Substitutions in a minibinder against a Turicimonas Hpt domain-containing protein

The target was an Hpt domain-containing protein from Turicimonas.

Target sequence: MEESKKQILAEAGINVTKALNSFMQMEPMYEKFLNKFCLDPSFENLEQAVEVKDEDLAHLSSHTLKGISATLGMEKLYQLLLEQDNHFKKHEFEAGYDMLPQIKEEYLKMIEAIKK

Starting binder sequence: VEELVEKVLEKIMEYMKPSTRKIFEERWGEEVKQVFVYGISTFLRTGDEQLLRNFIQFLRLMADEFNLDAEVVIEIVKYLLKQ

Predicted structure:
């Protein structure tokens, strides 16, 4: 993984050092997981669930995306999804749904950084 | 080491709900296997305790992602490493 790429990810707010520690410094594997993030349907599923107010799908999608974000070092996206996941656990579904614009903004920022 | 990793992952998947297991196998199974092969084989070869701690952190993140008890996953890995 090129140093310029690590800098791009870090400037976007990704904690690359922490993530690589969890990957035991397997840089090619970390890069593979980042690319798979771009293909993971969890965000699309979350958007759909919020649109139709499908409580179970919203909770599952939020929790799954939260876990992936933690694994990859996407700290701001993780914190937003942790808050959303906590709302869903407490059956505060409208509060969780209201977070979608903030989550979408950060999600798209992560996608842009990975693809750049 | 691959045979040991396959036994470890098979045992971990026994604790997953069927729907979660399907998602794991379809999206992440091969990549997670490669991380396990590297972590287990490197620890067995070197005894590197810091690498083991980093691998345990990966296990915790994976367990949380798939709604598994992280301590169960870690105990399975530690038990099989002693064999």
């Amino acid at each position: 993984m090129e140093e310029s790429k690590k800098q791009i990810l870090a400037e976007a707010g990704i904690n690359v050092t922490k993530a690589l520690n969890s990957f035991m410094q397997m840089e090619p594997m970390y890069e593979k997981f980042l690319n798979k993030f771009c293909l993971d349907p969890s965000f699309e599923n979350l958007e759909q669930a919020v649109e139709v107010k499908d409580e179970d799908l919203a909770h599952l999608s939020s929790h799954t995306l939260k876990g992936i974000s933690a694994t990859l070092g996407m700290e701001k996206l993780y914190q937003l999804l942790l808050e959303q996941d906590n709302h869903f656990k407490k059956h505060e579904f409208e509060a969780g749904y209201d977070m979608l614009p903030q989550i979408k903004e950060e999600y798209l920022k992560m996608i842009e950084a990975i693809k750049k | 080491v691959e045979e040991l990793v396959e036994k470890v992952l098979e045992k971990i998947m026994e604790y997953m709900k069927p729907s979660t297991r399907k998602i794991f196998e379809e999206r992440w199974g091969e990549e997670v296997k490669q991380v396990f092969v590297y972590g287990i084989s490197t620890f067995l070869r070197t005894g590197d305790e810091q690498l083991l701690r980093n691998f345990i952190q990966f296990l915790r993140l994976m367990a949380d992602e798939f709604n598994l008890d992280a301590e169960v996953v870690i105990e399975i890995v530690k038990y099989l490493l002693k064999q």

All structures and outcomes here were computed, so each verdict reflects a predicted interface and not a measured affinity.

1. E31→R, in helix 2 of the binder, sharply decreased predicted affinity relative to the starting design, the first parent. The glutamate had rested against target M29, K32, F33 and K36, forming a salt bridge with K36. The mutant could not be placed reliably on the target. Arginine reversed the charge beside the target's lysines, so repulsion was a plausible cause.

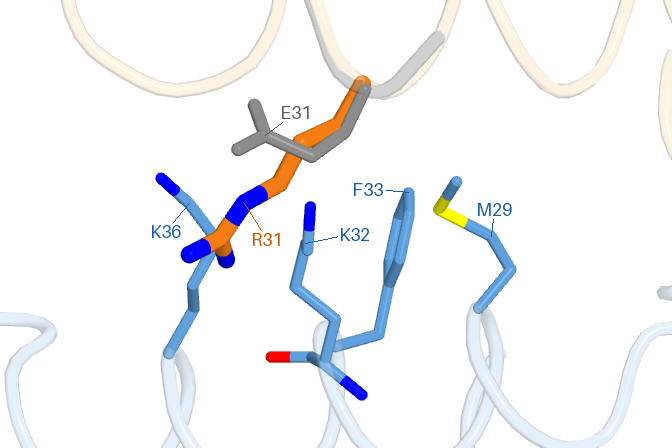
E31→R overlaid on the parent's pose, with the old side chain in gray, the new one in orange, and target M29, K32, F33 and K36 in blue. Here and below, any dashes link polar atoms that lie close in one sampled model; a bond that most other predictions lack is treated as absent in the text.

2. With E31→A, the binder was predicted to bind far worse than the parent. No dependable complex emerged. Alanine suits a helix and carries no charge, but its methyl group was probably too small to cover the surface around target K32, F33 and K36, leaving nothing to compensate for the lost salt bridge.

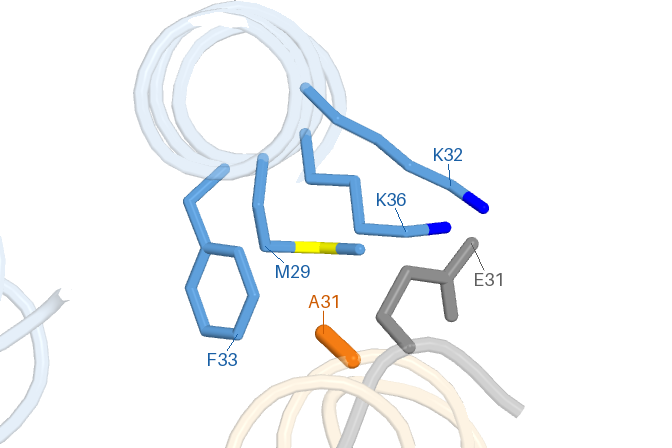
E31→A beside target M29, K32, F33 and K36.

3. R27→P, also in helix 2, was far inferior by the score. The arginine had made a backbone hydrogen bond with target K36, paired with D40 and touched P41. The model found no convincing arrangement for the mutant. Proline cannot form that salt bridge and tends to distort helices, and either effect could have been responsible.

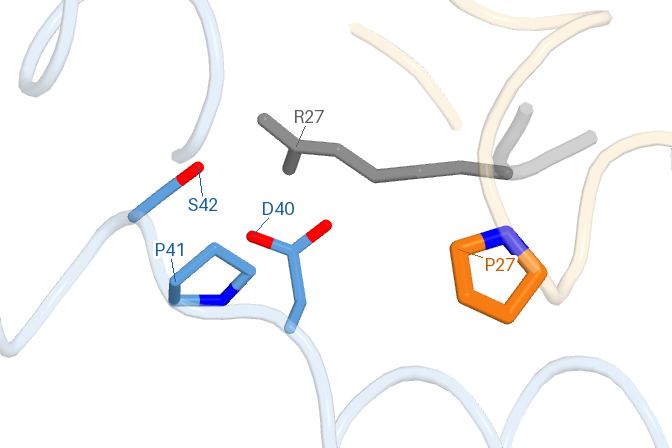
R27→P overlaid on the parent's pose, near target D40, P41 and S42.

4. E31→L improved the modelled interface, and this mutant became the parent. Leucine gave up the salt bridge and the contact with target M29 but stayed against K32, F33 and K36. Elsewhere, binder W28 gained contact with target D40, and binder V35 with target M26. The site apparently valued a well-fitting hydrocarbon above a charge pair, which makes chemical sense because lysine stems and a phenylalanine ring can form a largely nonpolar surface.

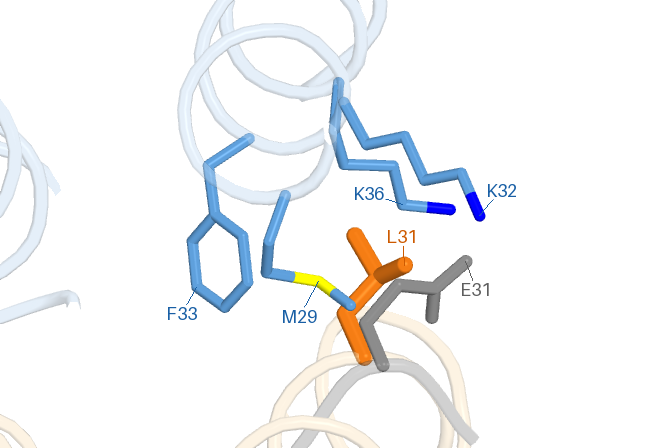
E31→L among target M29, K32, F33 and K36.

5. L31→Y made the binder much less likely to bind, by the model. Whereas leucine had fitted against target K32, F33 and K36, the tyrosine mutant had no trustworthy placement. Its rigid ring may have been too bulky. Taken together, the variants here suggested a preference for a medium-sized aliphatic side chain, and leucine stayed.

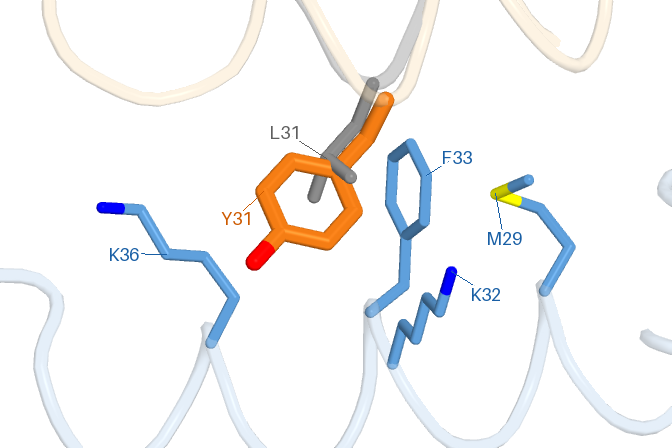
L31→Y with target M29, K32, F33 and K36.

6. After V35→T, predicted affinity fell steeply. In the parent, this helix 2 valine touched target F23, M26, M29 and F33, a thoroughly hydrophobic cluster. The mutant's binding geometry was uncertain. Threonine has nearly the same shape as valine, so the likely cost was burying a hydroxyl where the surrounding side chains offered no good hydrogen-bond partner.

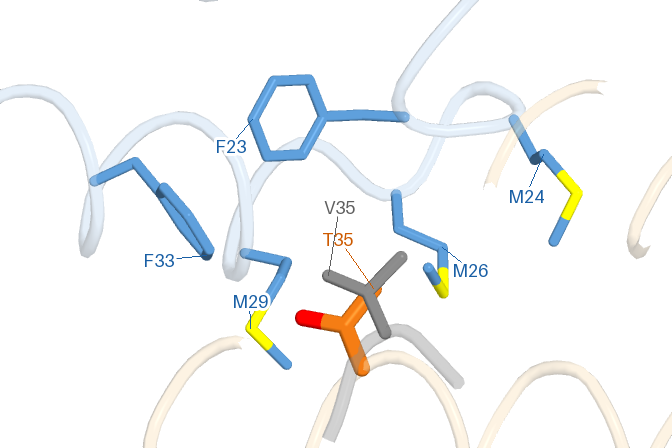
V35→T facing target F23, M24, M26, M29 and F33.

7. N54→T, in helix 3, was predicted to bind much worse. Asparagine had lain against target N21, and with threonine the model did not settle on a complex. The shorter, β-branched side chain may have reached N21 poorly or fitted the helix badly, although the modest original contact did not explain so large a loss.

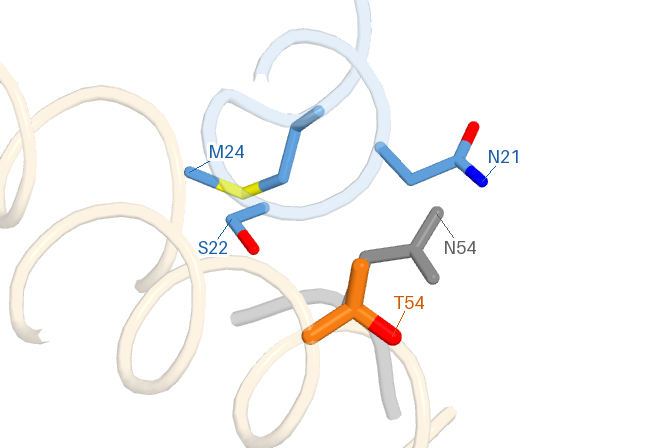
N54→T overlaid on the parent's pose, beside target N21, S22 and M24.

8. Y38→G gave a mutant greatly inferior to the parent by the score. The tyrosine, on helix 2, had covered target loop residues M24 and M26, and no reliable docking remained without it. Glycine removed the whole side chain and may also have loosened the helix.

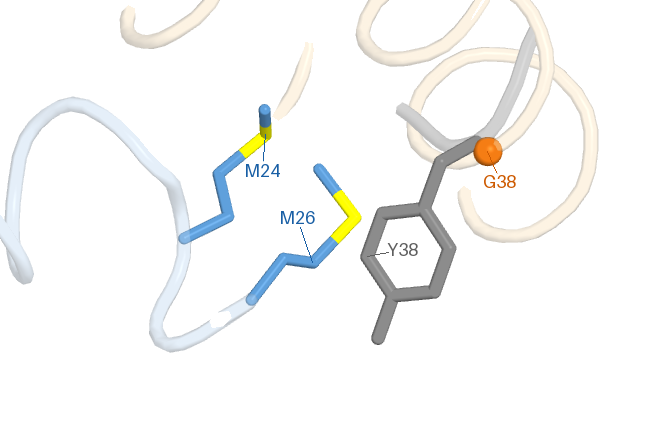
Y38→G next to target M24 and M26.

9. With Y38→E, the modelled interface deteriorated severely. Glutamate still reached target M26 but no longer touched M24. Binder N54 picked up contact with target M24, while binder E65 lost target I68. A carboxylate was presumably a poor replacement for an aromatic face against nonpolar methionines.

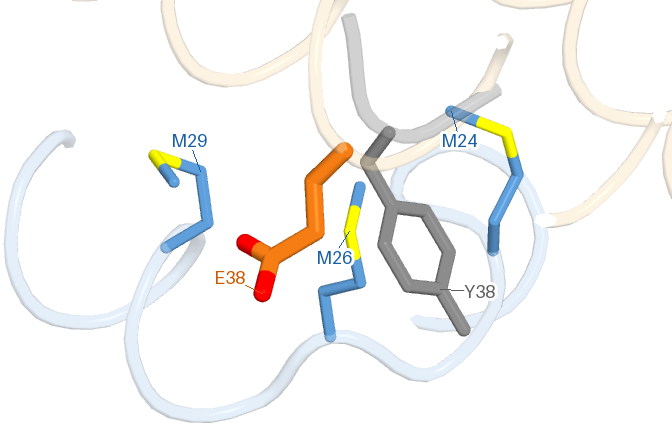
Y38→E near target M24, M26 and M29.

10. Y38→M caused a large decrease in predicted affinity. The mutant's position was too uncertain to show whether it still met target M24 and M26. Since methionine is hydrophobic and comfortable in helices, those properties alone seemed insufficient. All the substitutions here pointed to a need for tyrosine's broad ring, a type of surface that interacts well with methionine sulfur.

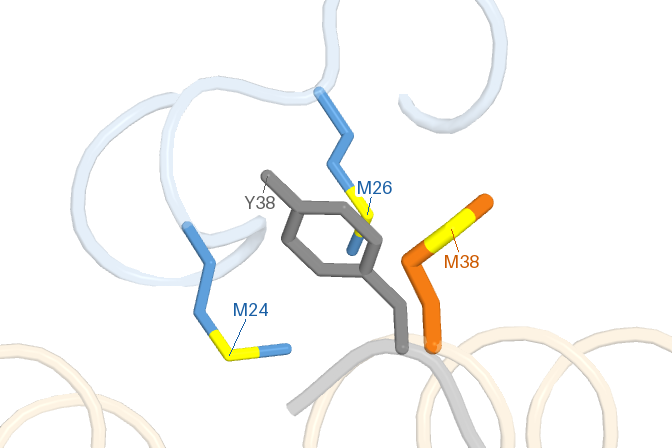
Y38→M alongside target M24 and M26.

11. F58→D left the binder far less likely to bind, by the model. This helix 3 phenylalanine had contacted target S22, F23 and F33, whereas the mutant yielded no credible complex. Placing a negative charge beside those aromatic rings was probably costly, and aspartate is also a weak helix former. This mutant alone could not separate those penalties from the loss of the ring.

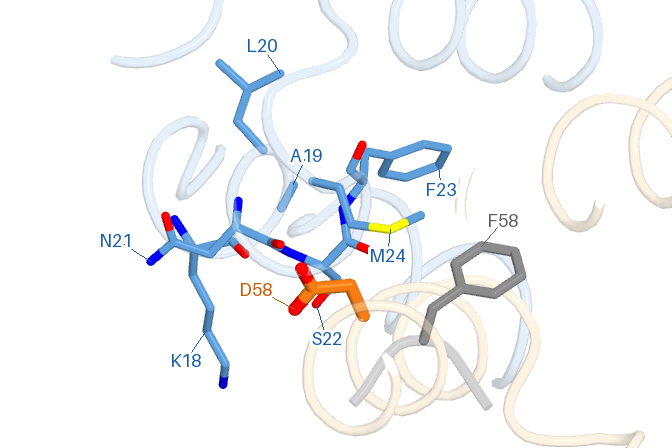
F58→D overlaid on the parent's pose, with the target stretch from K18 to M24.

12. F55→M, in helix 3, was predicted to bind worse. Both side chains touched target M24, but contacts shifted elsewhere. Binder F58 reached target T71, and binder M62 made a backbone hydrogen bond with it. Meanwhile, binder N54 lost target N21, binder D64 lost its backbone hydrogen bond with target H63, and binder E65 lost target G67. The rigid ring may have helped seat helix 3 more favorably than flexible methionine could.

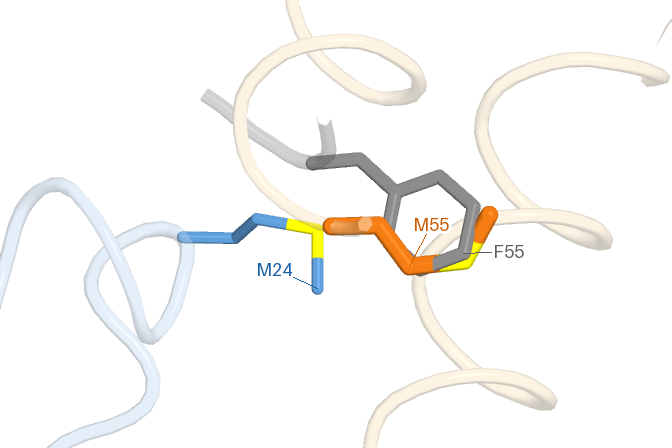
F55→M against target M24.

13. G39→Y, in helix 2, proved far inferior by the score. Glycine had only grazed target M24, and the tyrosine mutant could not be positioned with any certainty. Sparse contact did not necessarily mean spare room: a large ring may have crowded the target loop or the binder's own helices.

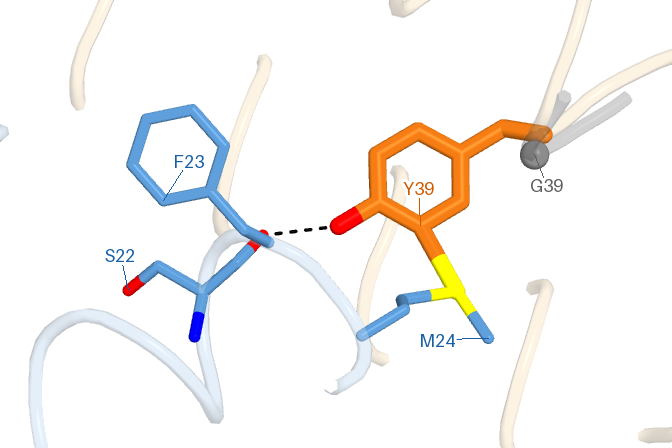
G39→Y close to target S22, F23 and M24.

14. V32→Y greatly increased predicted affinity and was carried forward with L31 in the new parent. The helix 2 valine had scarcely reached target F33, while tyrosine made substantial contact with it. Binder Q34 also gained a hydrogen bond to target K32. The longer aromatic side chain probably filled available space beside F33, extending the nonpolar patch formed by binder W28, L31 and V35.

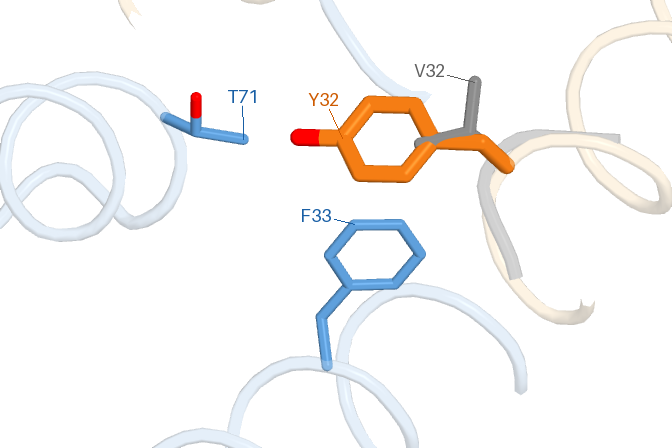
V32→Y with target F33 and T71.

15. N54→I made the modelled interface deteriorate badly. In the current parent, asparagine touched target N21 and M24 and hydrogen-bonded to the N21 backbone. Isoleucine kept only M24. Binder F58 also lost target F33, although binder E65 gained a hydrogen bond to target T71. Isoleucine and threonine both lack the amide and both branch at the β-carbon, so either feature could have explained their results.

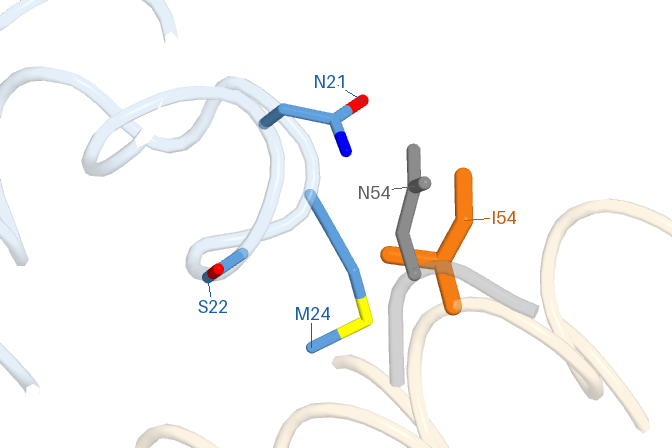
N54→I beside target N21, S22 and M24.

16. E65→M, in helix 3, was predicted to bind better and became the parent. Methionine lay against target G67 and I68, just as glutamate had. New contacts appeared between binder I23 and target T64, and between binder L61 and target T71. A glycine and an isoleucine offer no countercharge, so a nonpolar side chain probably suited this surface better even with the same partners.

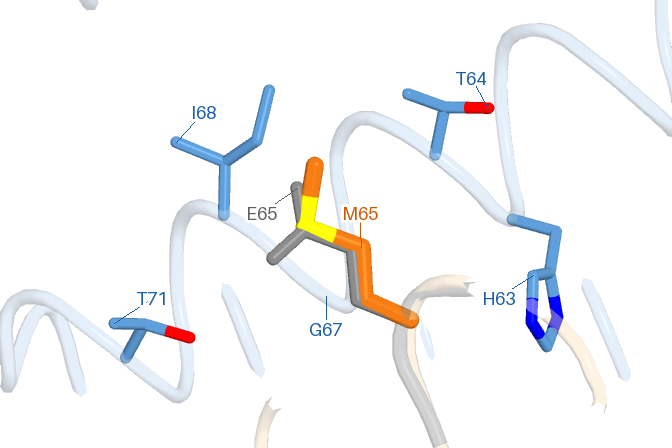
E65→M near target H63, T64, G67, I68 and T71.

17. D64→Y left predicted affinity essentially unchanged, and the parent was retained. The helix 3 aspartate had made a backbone hydrogen bond with target H63 and a salt bridge with K66. Tyrosine kept the backbone bond, touched target K66, A70 and Y78, and hydrogen-bonded to Y78. The salt bridge disappeared, as did a hydrogen bond from binder N67 to target H63, so gains and losses seemed to cancel.

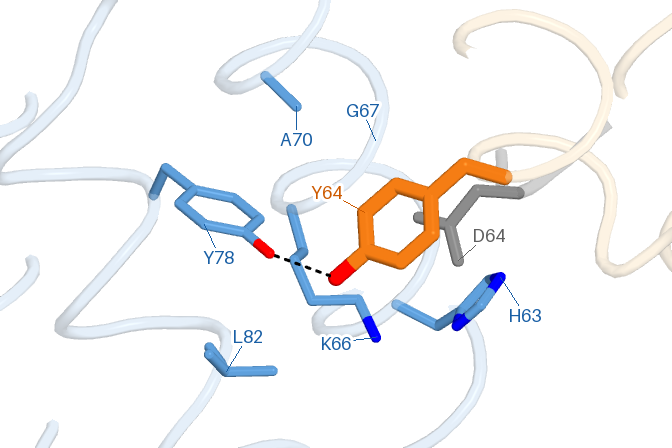
D64→Y among target H63, K66, G67, A70, Y78 and L82.

18. F58→S was about level with the parent by the score and was not carried forward. Phenylalanine had contacted target S22, F23 and F33, while serine merely brushed S22. Binder I23, V35 and L61 also lost contact with target T64, M26 and T71, respectively. The contacts did not explain this tolerance. It suggested that aspartate's own chemistry, more than the missing ring, had hurt F58→D, although that mutant came from a parent lacking Y32 and M65.

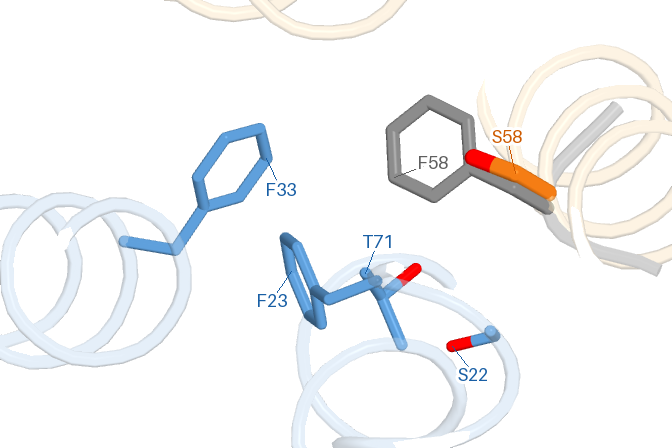
F58→S facing target S22, F23, F33 and T71.

The best design overall was mutant 16, which combined E31→L, V32→Y and E65→M. It was predicted to bind far better than the starting design, and its interface was modelled with confidence.

Final binder sequence: VEELVEKVLEKIMEYMKPSTRKIFEERWGELYKQVFVYGISTFLRTGDEQLLRNFIQFLRLMADMFNLDAEVVIEIVKYLLKQ

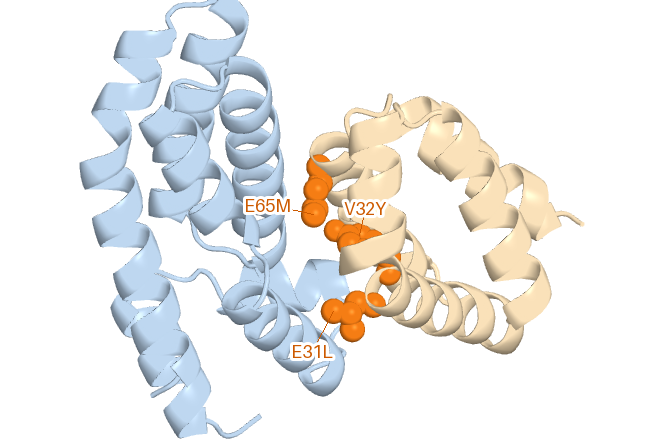
The whole final complex, with the target in pale blue, the binder in pale orange, and side chains that differ from the start as orange spheres.

Against this target, the predictions favored a hydrophobic face on binder helix 2 covering target F23, M24, M26, M29 and F33. That meant a medium-sized aliphatic residue at binder position 31, an aromatic ring at 32, a small nonpolar residue at 35 and tyrosine at 38. On helix 3, they favored phenylalanine at 55 against target M24 and methionine at 65 against target G67 and I68.

Among the polar positions, the predictions favored keeping binder R27 near target D40 and binder N54 near target N21, though proline was the only alternative tried at 27. Binder position 64 accepted aspartate or tyrosine, and position 58 accepted phenylalanine or serine. The choices to avoid in the binder, by the model, were proline at 27, a positive, tiny or bulky residue at 31, a hydroxyl at 35, loss of the ring at 38 or 55, bulk at 39, β-branched replacements at 54 and aspartate at 58.